Researcher: The target is the DUF2442 domain-containing protein from Suipraeoptans intestinalis.

Target sequence: MYMVFHHAAKELRLLGEGVLEVDFVNGERRRYDMKVLIPKIPCMKRLIEEEDFFQKGVLSPAGWGIRWDDEVDTDIEEIYVNGVAI

Starting minibinder: SEEEEREFEEILRPLYSADALQSLRYRISRDPERYRELAEALREAYEAGDEEAFRVVYAQIFHRDDFLPLYENPELFEALVGYIEAVAAAQ

Computed backbone of the complex, before any changes:
Amino acid sequence: MYMVFHHAAKELRLLGEGVLEVDFVNGERRRYDMKVLIPKIPCMKRLIEEEDFFQKGVLSPAGWGIRWDDEVDTDIEEIYVNGVAI
Amino acid sequence: SEEEEREFEEILRPLYSADALQSLRYRISRDPERYRELAEALREAYEAGDEEAFRVVYAQIFHRDDFLPLYENPELFEALVGYIEAVAAAQ
């Protein structure tokens, strides 16, 4: 079984101050605050501390993750499972 | 074990920064079952010689397109799969 997936995003909105929203292919939506990850993954603080860095976030081509650079990214499944339904 | 995790990390460090590996460790800890599936899928693609499948599974682990060094180097490939399995088992 090669592919794995679980959920895929179709749209990303970056609201500022680490807060984002994702529309999923299945029609669901989540809001997620990336700041919750900072205690466990300190390099995530770059999303808050570096000017204009948060705004560079993009969905991966197939919507499986959000990527800011080679070190700062997250699984879209994190947003689905742990985000707030909206 | 922590010792196995550290050993695999040392092999992987030429390709991945400490920060990237720390992020991966946390993501595995949040969803160990998914990462076990990803490791299995990555190995299946590797053993089948299916480079495109390998790329697709890899992109779900690191969300980027730099899979080729792992695909071409068995030691790096085994270290990544071993790392994921070791971290997931510790959960």

The structures and binding effects discussed here are computed, and none has been tested experimentally.

Is Q60I in the binder something I'd regret ordering?

Modeller: Probably; predicted binding gets worse. Q60, in binder helix 4, rests against target W64, and with isoleucine the complex cannot be placed reliably. A short, branched side chain may follow the indole ring less well than flexible glutamine.

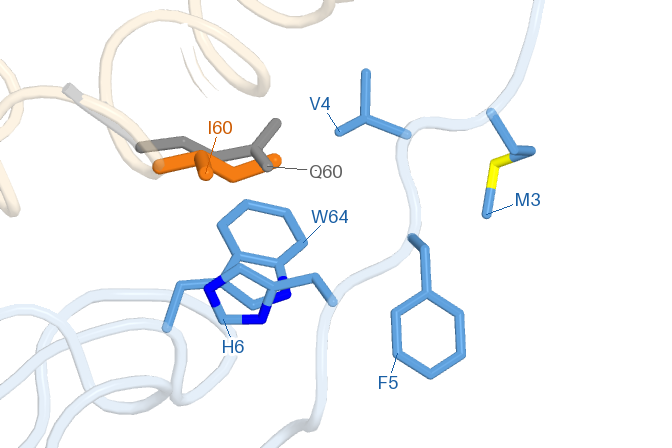
Q60I near target F5, H6 and W64, with the old side chain gray, the new one orange and target residues blue. In every panel, a dashed line is a polar contact in that particular model; the text goes by what most predictions agree on, which may be fewer bonds.

Researcher: Evaluate the effect of E37M on affinity.

Modeller: Predicted affinity decreases. In binder helix 3, E37 touches target V4 and hydrogen-bonds to H6. Methionine keeps only the V4 contact, so the site may prefer an acidic group to extra hydrophobic surface.

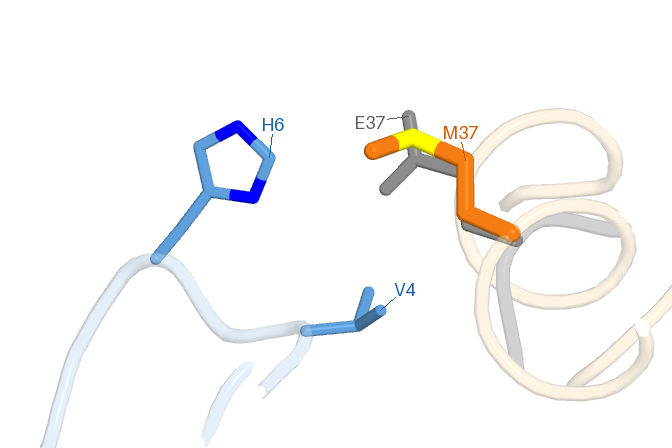
E37M beside target V4 and H6.

Researcher: How would binding shift if the binder took on R34P?

Modeller: It would likely weaken sharply. R34, in helix 3, forms a salt bridge with target D75 and lies against H6 and E77. The variant has no dependable bound arrangement. Proline removes the charge and may also distort the helix.

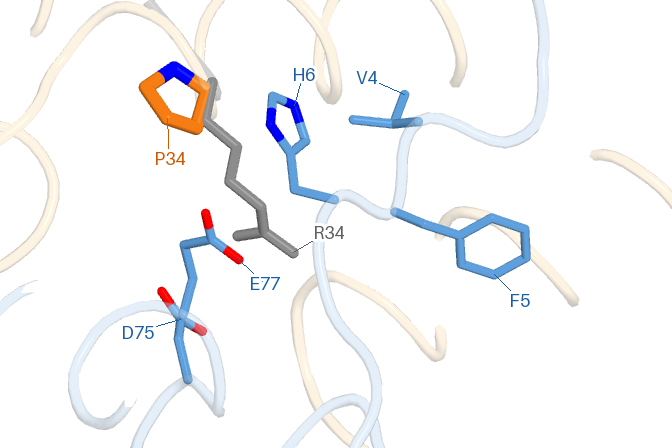
R34P laid onto the earlier design's pose, near target H6, D75 and E77.

Researcher: True or false: with A45L, the binder no longer binds as well as the best design so far.

Modeller: True, it is predicted to bind less well. A45, in helix 3, sits against target Y2. Leucine leaves the docking uncertain, perhaps because there is little room beside that ring.

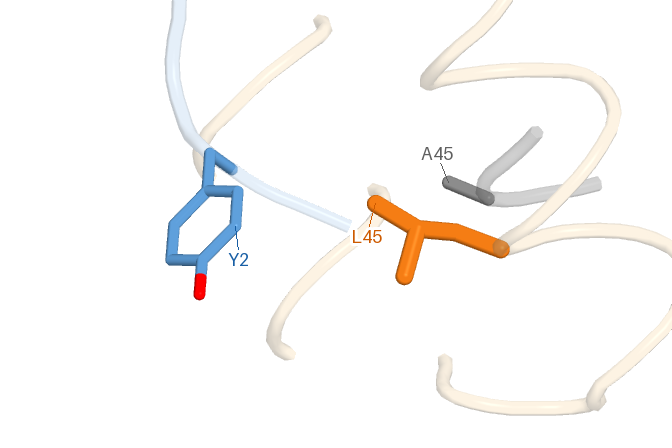
A45L beside target Y2.

Researcher: Do E37S and F62E together reduce binding?

Modeller: Yes, in the prediction. E37 contacts target V4 and H6, while F62, in helix 4, only grazes R67 and D73. The variant's placement is unreliable. It gives up one acid and replaces an aromatic ring with another acid near target D73; either could be responsible.

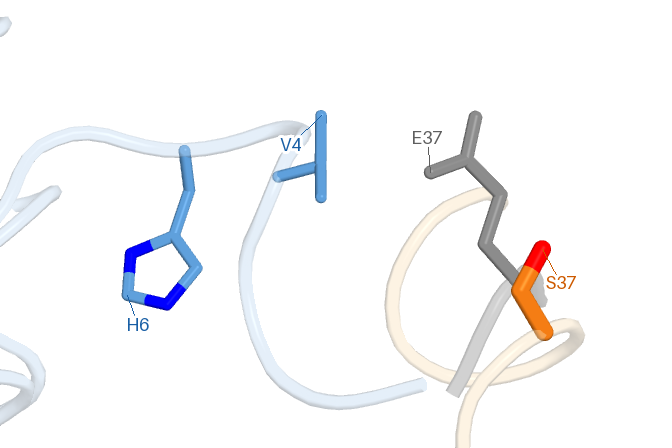
E37S beside target V4 and H6.

Researcher: Would I regret ordering R27Q?

Modeller: Probably; predicted binding gets much worse. From helix 2, R27 forms salt bridges with target D73 and D75. Neutral glutamine cannot, and no convincing complex emerges, suggesting that this acidic strand needs a positive partner.

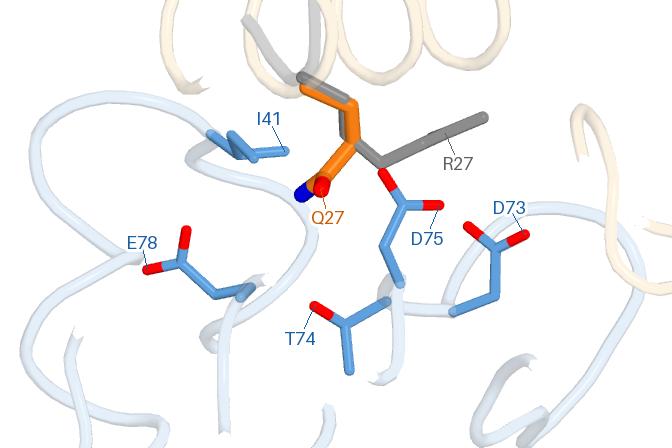
R27Q laid onto the earlier design's pose, near target D73, T74 and D75.

Researcher: What does E44Q do to affinity?

Modeller: It has no discernible predicted effect. E44, in helix 3, touches target Y2 and hydrogen-bonds to the backbone of M1. Glutamine keeps only the Y2 contact, so the charge and that bond seem dispensable.

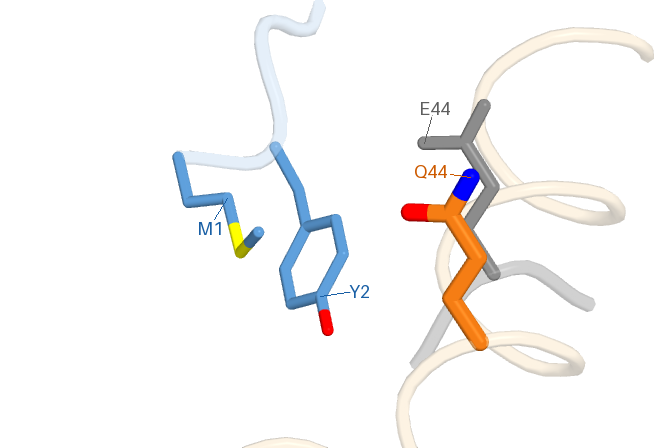
E44Q beside target M1 and Y2.

Researcher: How would binding shift with S17R and R64L?

Modeller: It would likely weaken greatly. Both sit in binder loops. S17 hydrogen-bonds to target E71, and R64 pairs with D70 while lying against the like-charged R67. The variant finds no trustworthy fit. Crowding near E71 or losing the D70 salt bridge could each explain that.

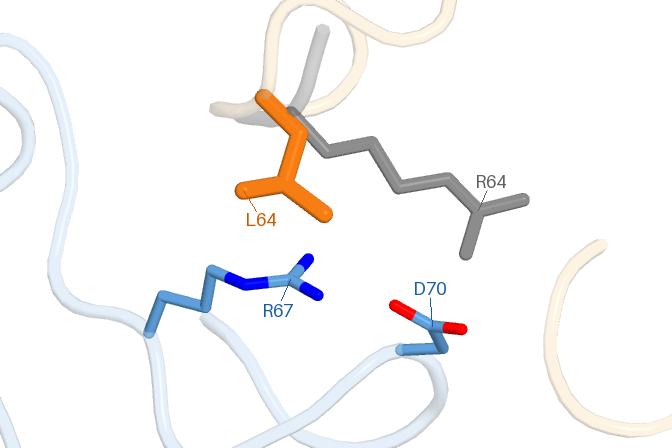
R64L laid onto the earlier design's pose, near target R67 and D70.

Researcher: True or false: Q60N binds less well than the best design so far.

Modeller: True, according to the prediction, and the docking is again uncertain. Asparagine keeps glutamine's amide but is a carbon shorter. Together with Q60I, this suggests that reach matters for lying against target W64.

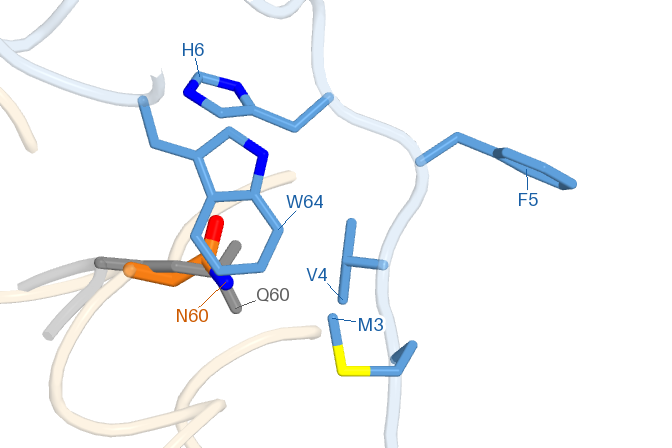
Q60N near target F5, H6 and W64.

Researcher: Do E37D and E44P reduce binding?

Modeller: No, predicted binding holds, and the best design so far stays unchanged. Binder D37 loses the bond to target H6 and hardly reaches V4, while P44 keeps the Y2 contact but not the M1 bond. Binder H63 also trades its hydrogen bond to D73 for simple contact. Negative charge at 37 may matter more than the H6 bond, although the paired substitution clouds that inference.

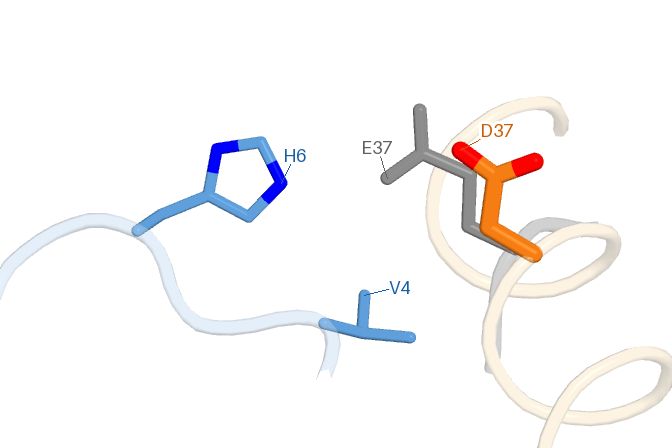
E37D beside target V4 and H6.

Researcher: Is R27Q with V57I an order I'd regret?

Modeller: Probably; predicted binding falls steeply, with no reliable bound position. V57, in helix 4, touches target Y2, and isoleucine adds bulk there. Removing the charge that faces D73 and D75 is already very costly alone, so this says little about V57I.

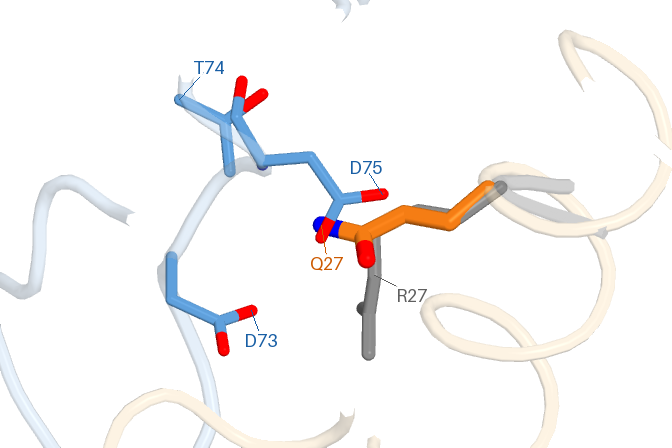
R27Q laid onto the earlier design's pose, near target D73, T74 and D75.

Researcher: Evaluate the effect of H63F on affinity.

Modeller: Predicted affinity increases greatly, making this the best design so far. H63, in the loop after helix 4, lies on target G65 and D75 and hydrogen-bonds to D73 and D75. Phenylalanine gives up those bonds but covers W64, G65, D73, T74 and D75. Glycine has no side chain, so a broad hydrophobic ring can plausibly settle close to it. Elsewhere, binder S23 and Y26 gain hydrogen bonds to target D73 and E78 respectively, while R27 loses its salt bridge with D75.

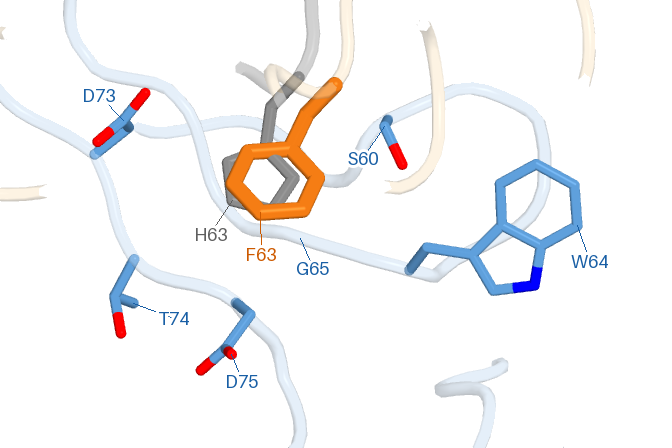
H63F among target W64, G65, D73, T74 and D75.

Researcher: How would binding shift on adding A20S and L38I?

Modeller: It would probably strengthen, and both substitutions join H63F in the best design so far. Position 20, in helix 2, only brushes target D70 and E71 before and after. Position 38, in helix 3, touches V4 either way. Binder R64 loses its packing and backbone hydrogen bond with D70. These contacts don't explain the gain, and neither substitution can take sole credit.

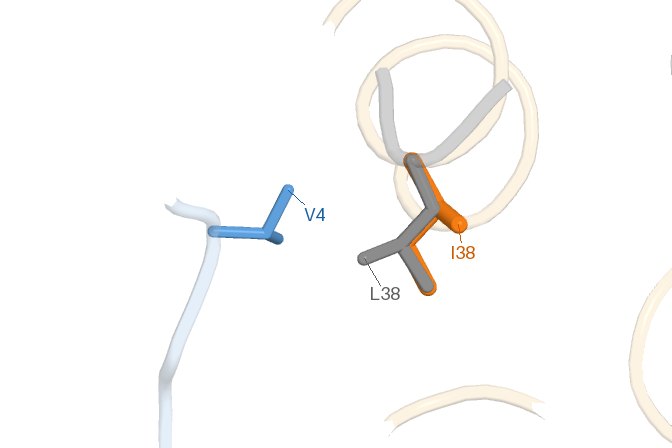
L38I beside target V4.

Researcher: True or false: with E37R, the binder no longer binds as well.

Modeller: True, modelled binding is weaker. Both side chains touch target V4, and E37 already lacks the H6 bond in this design. Binder R34 gains a hydrogen bond to the backbone of F5, while A59 loses contact with W64. The result fits a preference for an acid at 37, though the contacts don't show why.

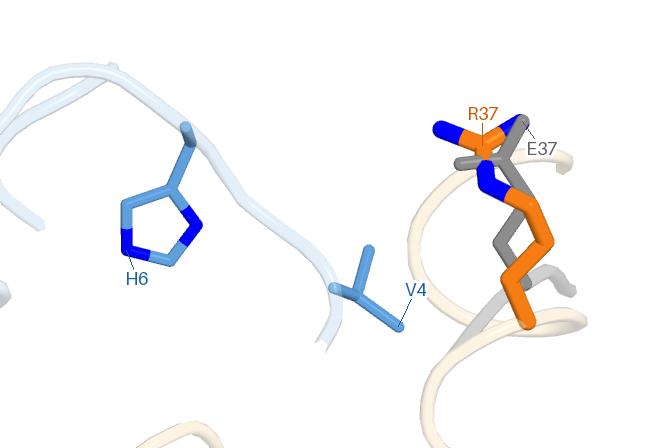
E37R beside target V4 and H6.

Researcher: Does L76K reduce binding?

Modeller: No, binding is expected to hold, and the substitution is not kept. Neither side chain at this helix 6 position makes lasting contact with the target. Binder R64 regains packing on D70, and S17 loses its bond to E71, with no evident net effect.

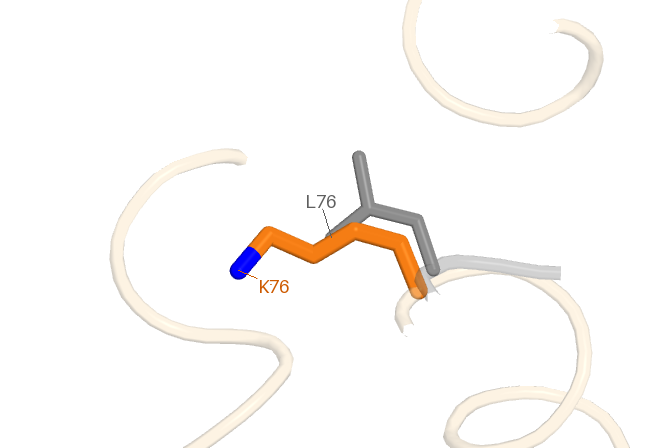
L76K, with no target residue close enough to be drawn.

Researcher: Would I regret ordering S23N with I38L?

Modeller: Not really; predicted binding is unchanged, so neither is carried forward. In helix 2, N23 keeps serine's contact with target I41 and bond to D73, and adds hydrogen bonds to the backbone of E71 and D73. Binder S20 also bonds to the backbone of D70, and L38 still touches V4. Extra hydrogen bonds need not help, since polar groups must shed water to form them, though the reversal at 38 could mask a gain.

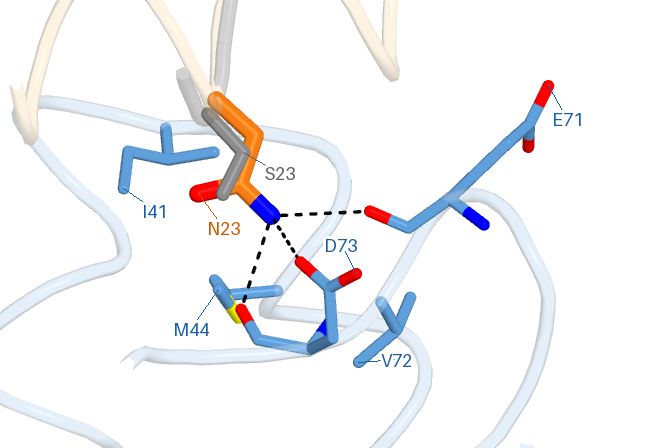
S23N near target I41, E71 and D73.

Researcher: What is the effect of R27E on affinity?

Modeller: Predicted affinity decreases sharply. The salt bridge to target D73 gives way to an acid facing both D73 and D75, and binder R30 loses its own bridge to D75. E27 bonds to the backbone of D75 and binder R64 picks up D73, but these apparently cannot offset the lost attraction and new repulsion.

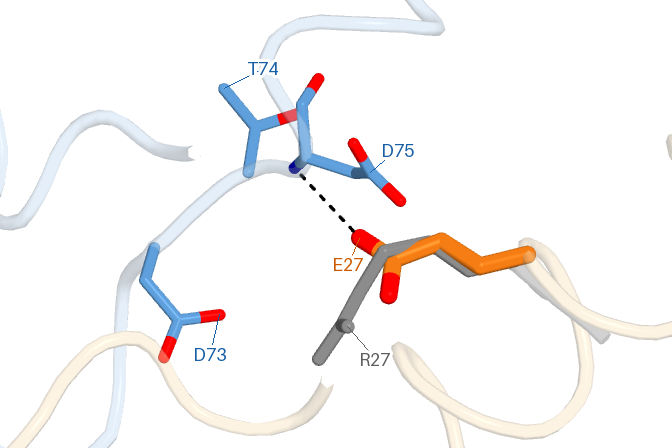
R27E beside target D73, T74 and D75.

Researcher: Which design comes out best overall?

Modeller: The one carrying A20S, L38I and H63F. It has a confidently modelled interface and is predicted to bind far better than the start.

Final sequence: SEEEEREFEEILRPLYSADSLQSLRYRISRDPERYREIAEALREAYEAGDEEAFRVVYAQIFFRDDFLPLYENPELFEALVGYIEAVAAAQ

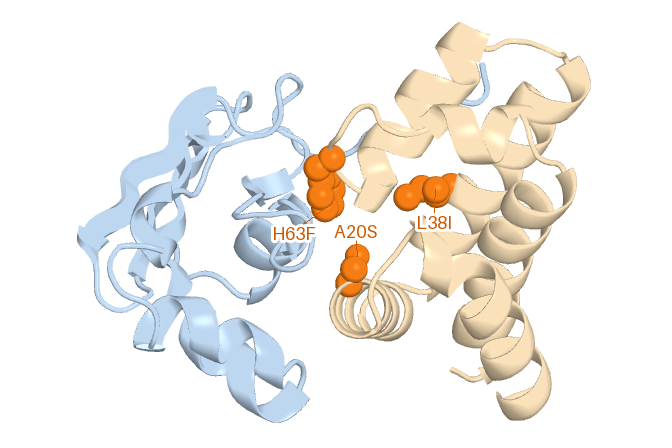
The final complex, with the target pale blue, the binder pale orange and side chains that differ from the start as orange spheres.

Researcher: What does this target want from a binder?

Modeller: The predictions favor positive charge facing target D73, D75 and E78, supplied by binder R27 and R30, with R34 alongside at H6 and E77. The evidence is clearest for R27. They also favor phenylalanine at binder 63, spread over target W64, G65 and the D73 to D75 strand, with a long glutamine at 60 against W64.

Along the target's N-terminal stretch, they favor an acid at binder 37, a branched hydrophobic residue at 38 against V4, and small alanine at 45 near Y2. S20 and I38 are supported only as a pair, as is keeping S17 and R64. Binder Y26 covers target L37, K40 and I41, but no variant probes it. Positions 44 and 76 appear tolerant.

The predictions argue against a neutral or acidic residue at 27, proline at 34, methionine or arginine at 37, extra bulk at 45 and shorter side chains at 60.